# Designing a minibinder for a cucumber UspA domain-containing protein

The target was the UspA domain-containing protein from Cucumis sativus.

Target sequence: MATEEKQVIVIGVDDSEYATYALEWTLDHFFSSTPNPPFKLVVVYAKPFPDVFVGVGGPGMIVGSAGSYQFLNEDLKKKAALVIATARGICESKSVNDVKYEVDEGDARYVLCQAVEKHNASMLVVGSHGYGALKRAFLGSVSDYCAHQASCTVMIVKKLKTKEG

Starting binder: SDDDDEYLTLKGVRKFLRSVAKELGTEPPEVFPEDMVQTVRNRMKHLKFFGMSKKAILKKMRAEAKAQAKAAKAELAAQ

Predicted complex (target, then binder):
């Protein structure tokens, strides 16, 4: 029974406090305030590339090089699984269960822009920092790039640390 | 052009990897691991997305391969 499609929000996550804050903020403001939110959420993590040329020299030249590629990639996959598990736990704790979780390999700037296109997203959500960004910069390189280049509305969720009071 | 985008196909990536292996003085395998081929292709697509020309992409990827081969060779020689 296909009906009118919900608009899609893509959110970029990583293991940073900025990503966690952005996800919680988005759930609270767009999903938890109504029993039938008008949006579908897609959570996207950009998994870094492993070293790709370790085995180009052929098997006889680099002993164990194919194993090194596989081993490094498995570690990256395990980290990705942990990031996704954390995001899933947060969504479930707020009773938001109709969520799609994706891990795509590559640079977060590319991965997030491609996810917007893939899902025909109405909005891309990113934290102000993450992916190794310098804390004292106004925006991390990923959020800055997405604000200029993504093909949809971009919401940058700033984590404003204030003292209680 | 279409010719400018052939390097981004799986066939083009395999051709590139074979040429790099020969340039490094090694015999390329008949079949590169499929996940390796896909990762190289995705890296090239990323570089194109960020505005690099075909020439610059191939030069960068080849330079990285040579650097990794040189480092591996030096480590083996030190054993």
């Amino acid at each position: 029974m296909a009906t009118e499609e919900k608009q899609v929000i893509v959110i970029g996550v990583d293991d940073s406090e900025y990503a966690t804050y952005a996800l919680e903020w988005t759930l609270d403001h767009f999903f938890s305030s109504t029993p039938n939110p008008p949006f579908k959420l897609v959570v996207v993590y950009a998994k870094p590339f492993p070293d790709v040329f370790v085995g180009v020299g052929g098997p006889g030249m680099i002993v164990g090089s194919a194993g090194s590629y596989q081993f490094l990639n498995e570690d990256l996959k395990k980290k990705a699984a942990l990031v996704i598990a954390t995001a899933r736990g947060i969504c479930e704790s707020k009773s938001v269960n109709d969520v799609k979780y994706e891990v795509d390999e590559g640079d977060a700037r590319y991965v997030l822009c491609q996810a917007v296109e893939k899902h025909n997203a109405s909005m891309l959500v990113v934290g102000s920092h993450g992916y190794g960004a310098l804390k004292r910069a106004f925006l991390g390189s990923v959020s800055d790039y997405c604000a200029h280049q993504a093909s949809c509305t971009v919401m940058i969720v700033k984590k404003l640390k204030t003292k209680e009071g | 052009s279409d010719d400018d985008d052939e390097y981004l196909t799986l066939k083009g990536v395999r051709k590139f990897l074979r040429s790099v292996a020969k340039e490094l003085g090694t015999e390329p395998p008949e079949v590169f691991p499929e996940d390796m081929v896909q990762t190289v292709r995705n890296r090239m697509k990323h570089l194109k997305f960020f505005g690099m020309s075909k020439k610059a992409i191939l030069k960068k990827m080849r330079a990285e391969a040579k650097a990794q081969a040189k480092a591996a060779k030096a480590e083996l020689a030190a054993q």

All structures and binding outcomes here were predicted by computer, not measured in an assay.

## Helix 3 and its neighbors

The first candidate carried A21F, T26L, R43I and K45W, and roughly matched the starting binder in predicted binding. That binder, which remained the template (the best design so far), had no reliably modelled position on the target. In the candidate, I43 lay against target F49 and loop residue L26 grazed target V56, while neither new aromatic found a lasting partner.

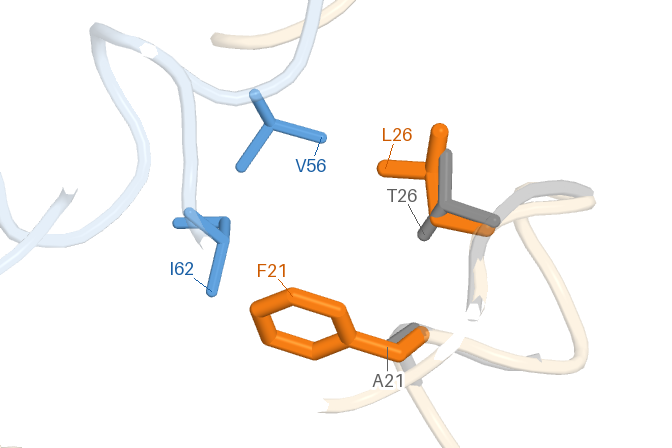
T26L and A21F near target V56 and I62, with the old binder overlaid on the new pose (old side chains gray, new orange, target blue). Only one of the repeated predictions is pictured each time, with dashes for its possible hydrogen bonds; some don't hold up in repeat predictions, and the text doesn't count them.

At a quick look, F50H with A72L seemed to hurt predicted binding. Neither template nor candidate docked convincingly, so contacts could not explain the drop.

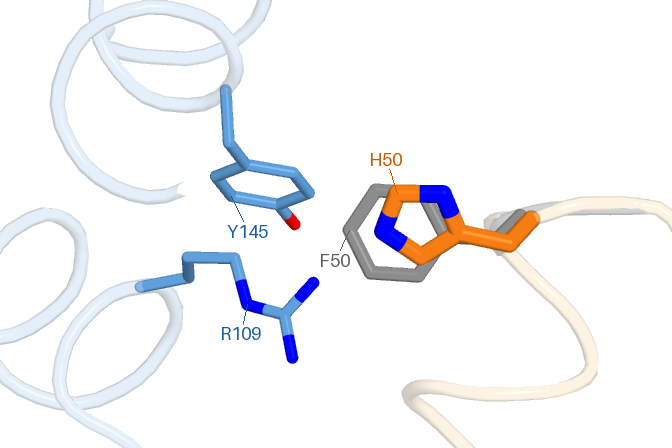
F50H near target R109 and Y145, with the old binder overlaid on the new pose.

Next to the template, the M36F variant was predicted to bind about equally well. The new ring on helix 3 rested against target Y69, a reasonable aromatic pairing that brought no clear gain alone.

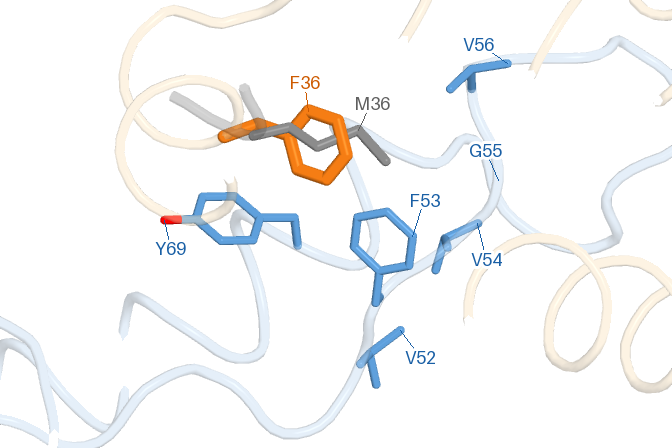
M36F with target V52 through V56 and Y69.

All told, the D35H and M36K variant was expected to bind more weakly. It still lacked a dependable pose, leaving the cause open.

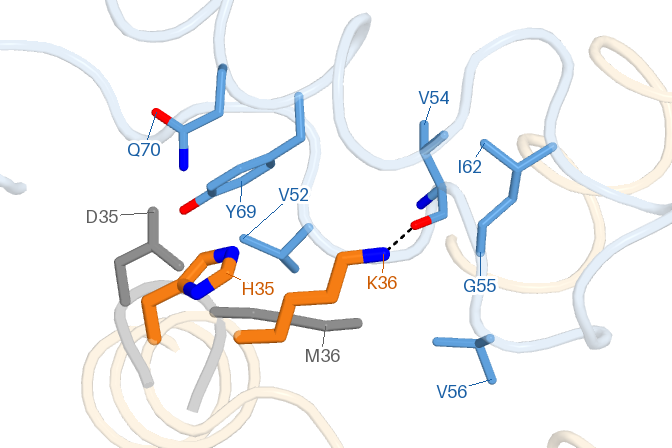
M36K and D35H with target V54, V56, Y69 and Q70.

The F16L, A21V, N42D and K45E variant probably bound about as strongly as the template, according to the model. V21 on helix 2 met target V56, while L16 and E45 held no steady contact. D42 lay against target F49 but also near target E105, where charge repulsion may have offset any benefit.

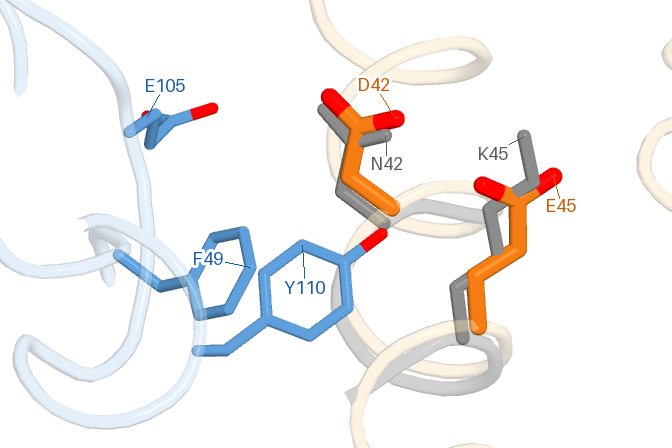
N42D and K45E with target F49, E105 and Y110.

For D35E with T39S, the direction of predicted binding was sharply upward, and this became the template. The binder now had a defined pose. On helix 3, E35 formed a salt bridge with target K77 and a backbone hydrogen bond with target Y69. S39 sat against that tyrosine and hydrogen-bonded to target E105. Glutamate reaches farther than aspartate, and serine keeps threonine's hydroxyl with less bulk. Either could have helped, but they were not tested separately.

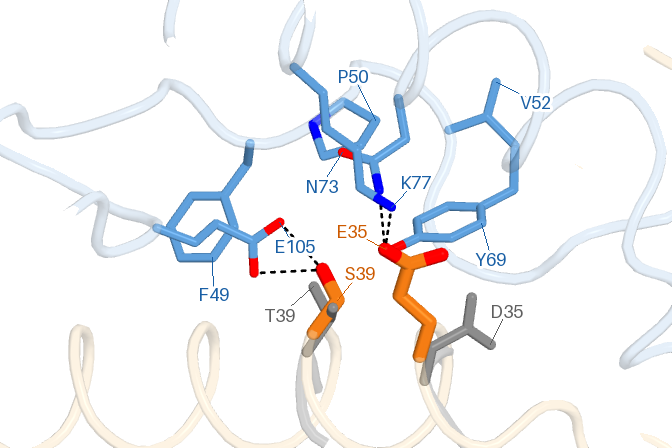
T39S and D35E with target Y69, K77 and E105.

## The face opposite the target's aromatic residues

The next candidate, carrying P28F, M36F, H46V and E64F, outperformed the template in predicted binding and replaced it. The pose shifted. M36 had touched target F53, V54, G64 and Y69, whereas F36 kept only Y69. V46 gave up histidine's hydrogen bond to the target D107 backbone but stayed against target F49 and Y110, rings that suit a nonpolar neighbor. On helix 4, position 64 moved from target F53 to V52, while loop position 28 still had no steady partner.

Elsewhere, binder P33, K45 and Q68 picked up target Q70, Y110 and S68, respectively, and contacts with target V63, G64 and A66 disappeared. The gain may have come from this reseating, and no single substitution could be credited.

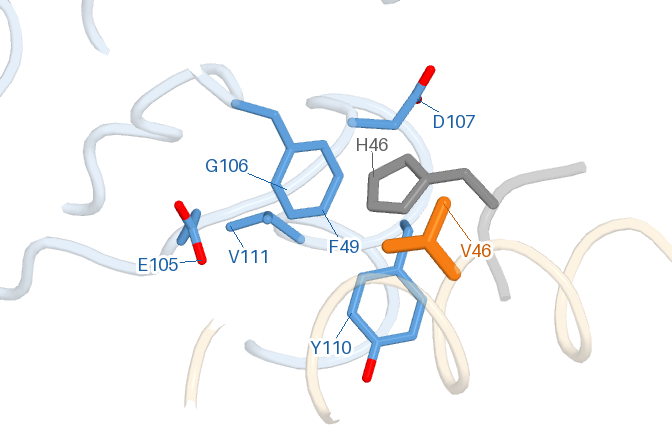
H46V with target F49, D107 and Y110.

On a quick pass, E35D, V46Q, F49P and F64E together seemed to hurt predicted binding badly. The pose changed, and the shorter D35 stayed by target Y69 without the salt bridge to target K77. Binder F49 had touched target Y110, C113 and Y145, but proline kept only Y110 and may have distorted helix 3. E64 lost target V52. New hydrogen bonds from Q46 to the backbone of target E105 and D107 did not rescue the combination.

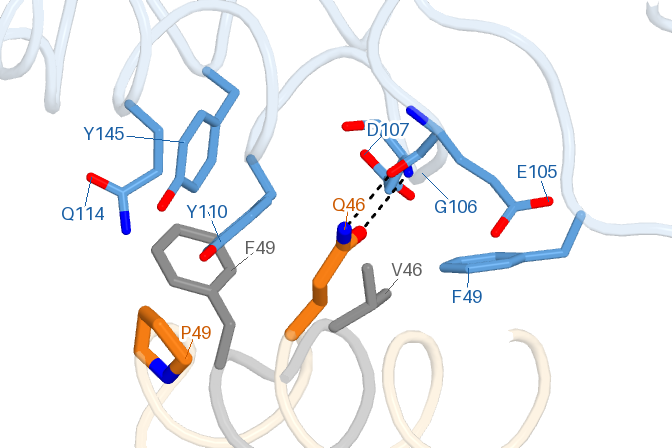
V46Q and F49P with target E105, D107, Y110 and Y145.

Compared with the template, the E35S, F50M, F64Y and A71N variant was predicted to bind far worse. S35 lost the salt bridge and only brushed target Y69 and Q70. Binder F50 had spanned target D107, R109 and Y145, while methionine reached only R109. Y64 gained a hydrogen bond to the backbone of target P50, as did N71 to target V52 and G67, but these apparently mattered less than the lost charge pair and ring.

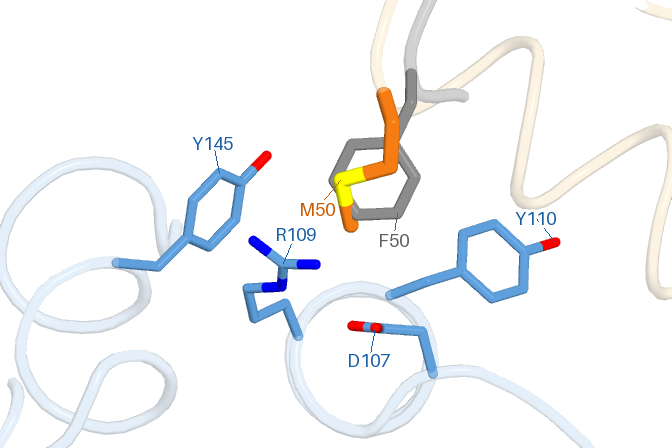
F50M with target D107, R109, Y110 and Y145.

Overall, the S39G, R43Q, V46I and F49Y variant was computed to bind much more weakly. Glycine removed the hydroxyl that bonded to target E105 and is a poor helix former. As the pose shifted, binder N42 also lost its bond to E105, and binder K45 left target Y110. Q43 stayed against target F49 and added F53, while I46 traded target F49 for G106. Binder Y49 gained a hydrogen bond to target Y145 but lost C113. Losing the hold on E105 was one plausible cause among several.

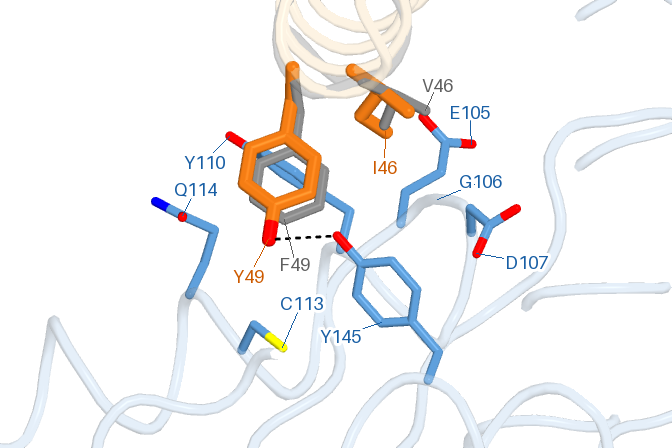
F49Y and V46I with target G106, Y110, C113 and Y145.

## Helix 4 and the side chains along helix 3

The A72V variant probably bound more strongly, going by the prediction, and became the template. Alanine on helix 4 had just grazed target S68, and valine lightly touched Q70 as well. The extra bulk may have filled a little space at the rim, though such faint contacts hardly explained the gain.

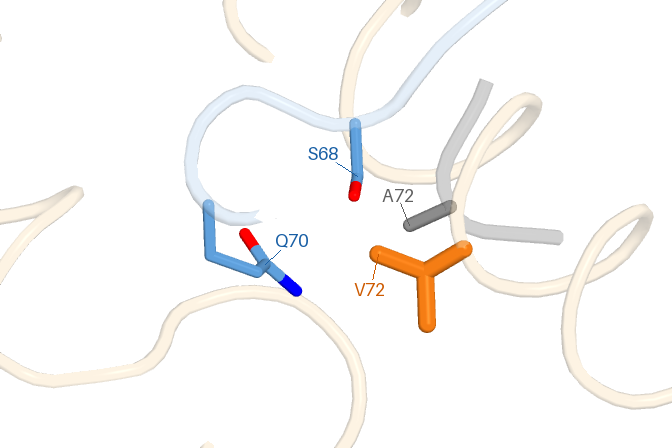
A72V with target S68 and Q70.

For R43Y, predicted binding went steeply downward. Arginine had lain along target F49 and formed a salt bridge with target D51, whereas the tyrosine variant had no reliable pose. A rigid, neutral ring presumably could not replace a flexible chain ending in a positive charge. Isoleucine had caused no evident loss here earlier, but that was alongside other substitutions in a template without a settled pose.

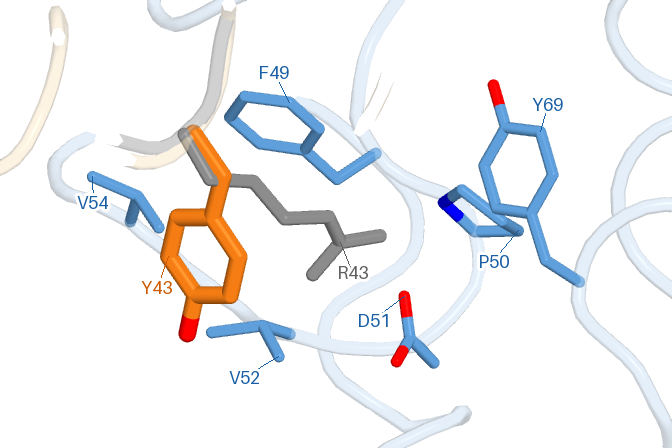
R43Y near target F49 and D51, with the variant overlaid on the earlier pose.

A candidate carrying E35R, V46A, F64E and A71V fell far short of the template in predicted binding. It could no longer be placed with confidence. E35 had paired with target K77 despite nearby target E74, and arginine would bring a like charge to that lysine. Alanine at 46 offered less surface to target F49 and Y110. F64 had only skimmed target D51 and Y69, while A71 had sat against target G67 and S68, perhaps with little room for valine. The blame could not be divided.

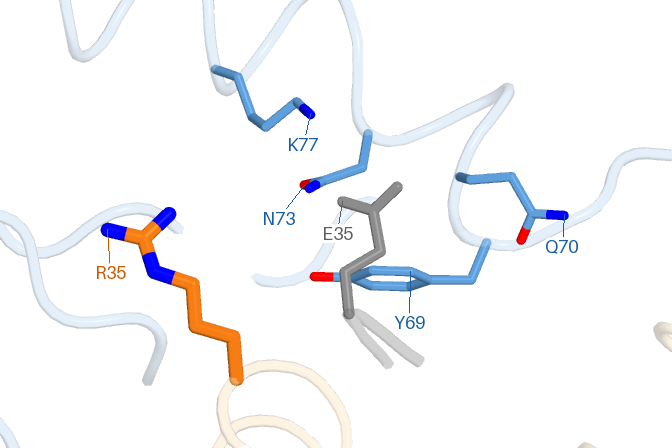
E35R near target Y69, Q70, N73 and K77, with the variant overlaid on the earlier pose.

At a glance, K45V seemed to hurt predicted binding. Both residues touched target Y110, so the contacts did not show why. Lysine's long chain and charge may suit an aromatic face better, and valine is less favorable in a helix.

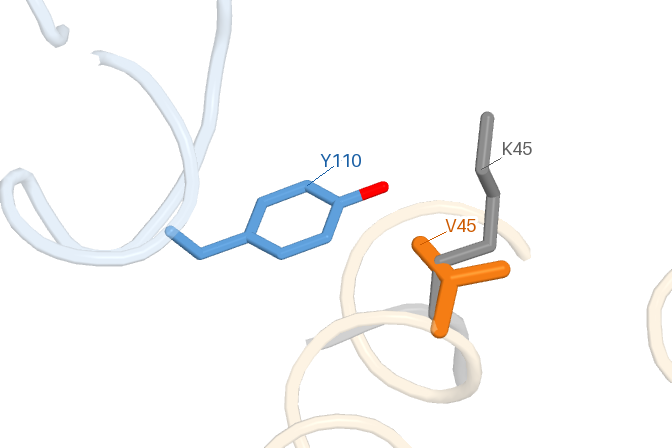
K45V with target Y110.

Against the template, the F50V and F64W variant was predicted to bind far worse. Valine lost the phenylalanine's hold on target D107, R109 and Y145. W64 made fuller contact with target Y69, but binder E35 lost target Q70. The missing ring at 50 was the likelier cause, though it was not isolated.

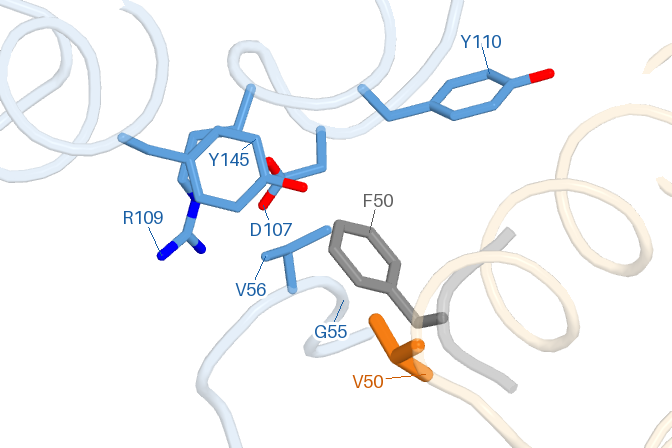
F50V with target D107, R109, Y110 and Y145.

## What this target wants from a binder

The best design carried P28F, D35E, M36F, T39S, H46V, E64F and A72V. It had a confidently modelled interface and was predicted to bind far better than the start.

Final binder: SDDDDEYLTLKGVRKFLRSVAKELGTEFPEVFPEEFVQSVRNRMKVLKFFGMSKKAILKKMRAFAKAQAKAVKAELAAQ

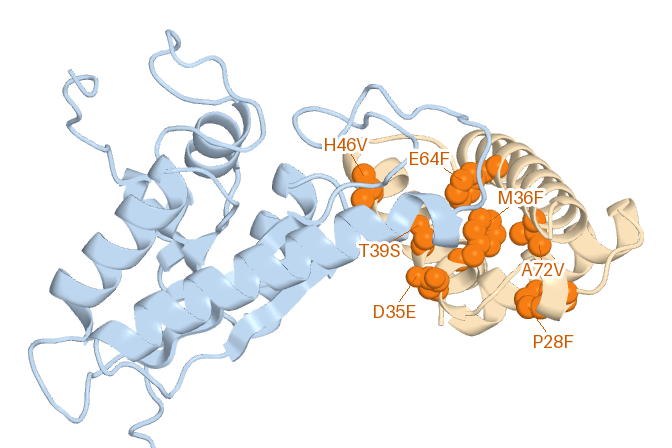
The final complex, with the target pale blue, the binder pale orange and substituted side chains as orange spheres.

The predictions favored an interface carried by binder helix 3. On its polar side, they favored glutamate at 35 for target K77, small hydrogen-bonding S39 and N42 for target E105, and arginine at 43 for target D51. The target's rings were matched by F36 against Y69, compact V46 against F49 and Y110, and long K45 against Y110. Binder phenylalanines 49 and 50 covered the patch around target R109, Y110 and Y145.

Helix 4 supported this with binder Q68 and E75 hydrogen-bonding around target S68 to Q70, a small alanine at 71, and valine preferred over alanine at 72.

The clearest substitutions to avoid were R43Y and K45V, each tested alone. Replacing E35, S39 or the phenylalanines at 49 and 50 also accompanied predicted losses, though always in combinations. New hydrogen bonds did not make up for lost charge pairing and aromatic contact in these models.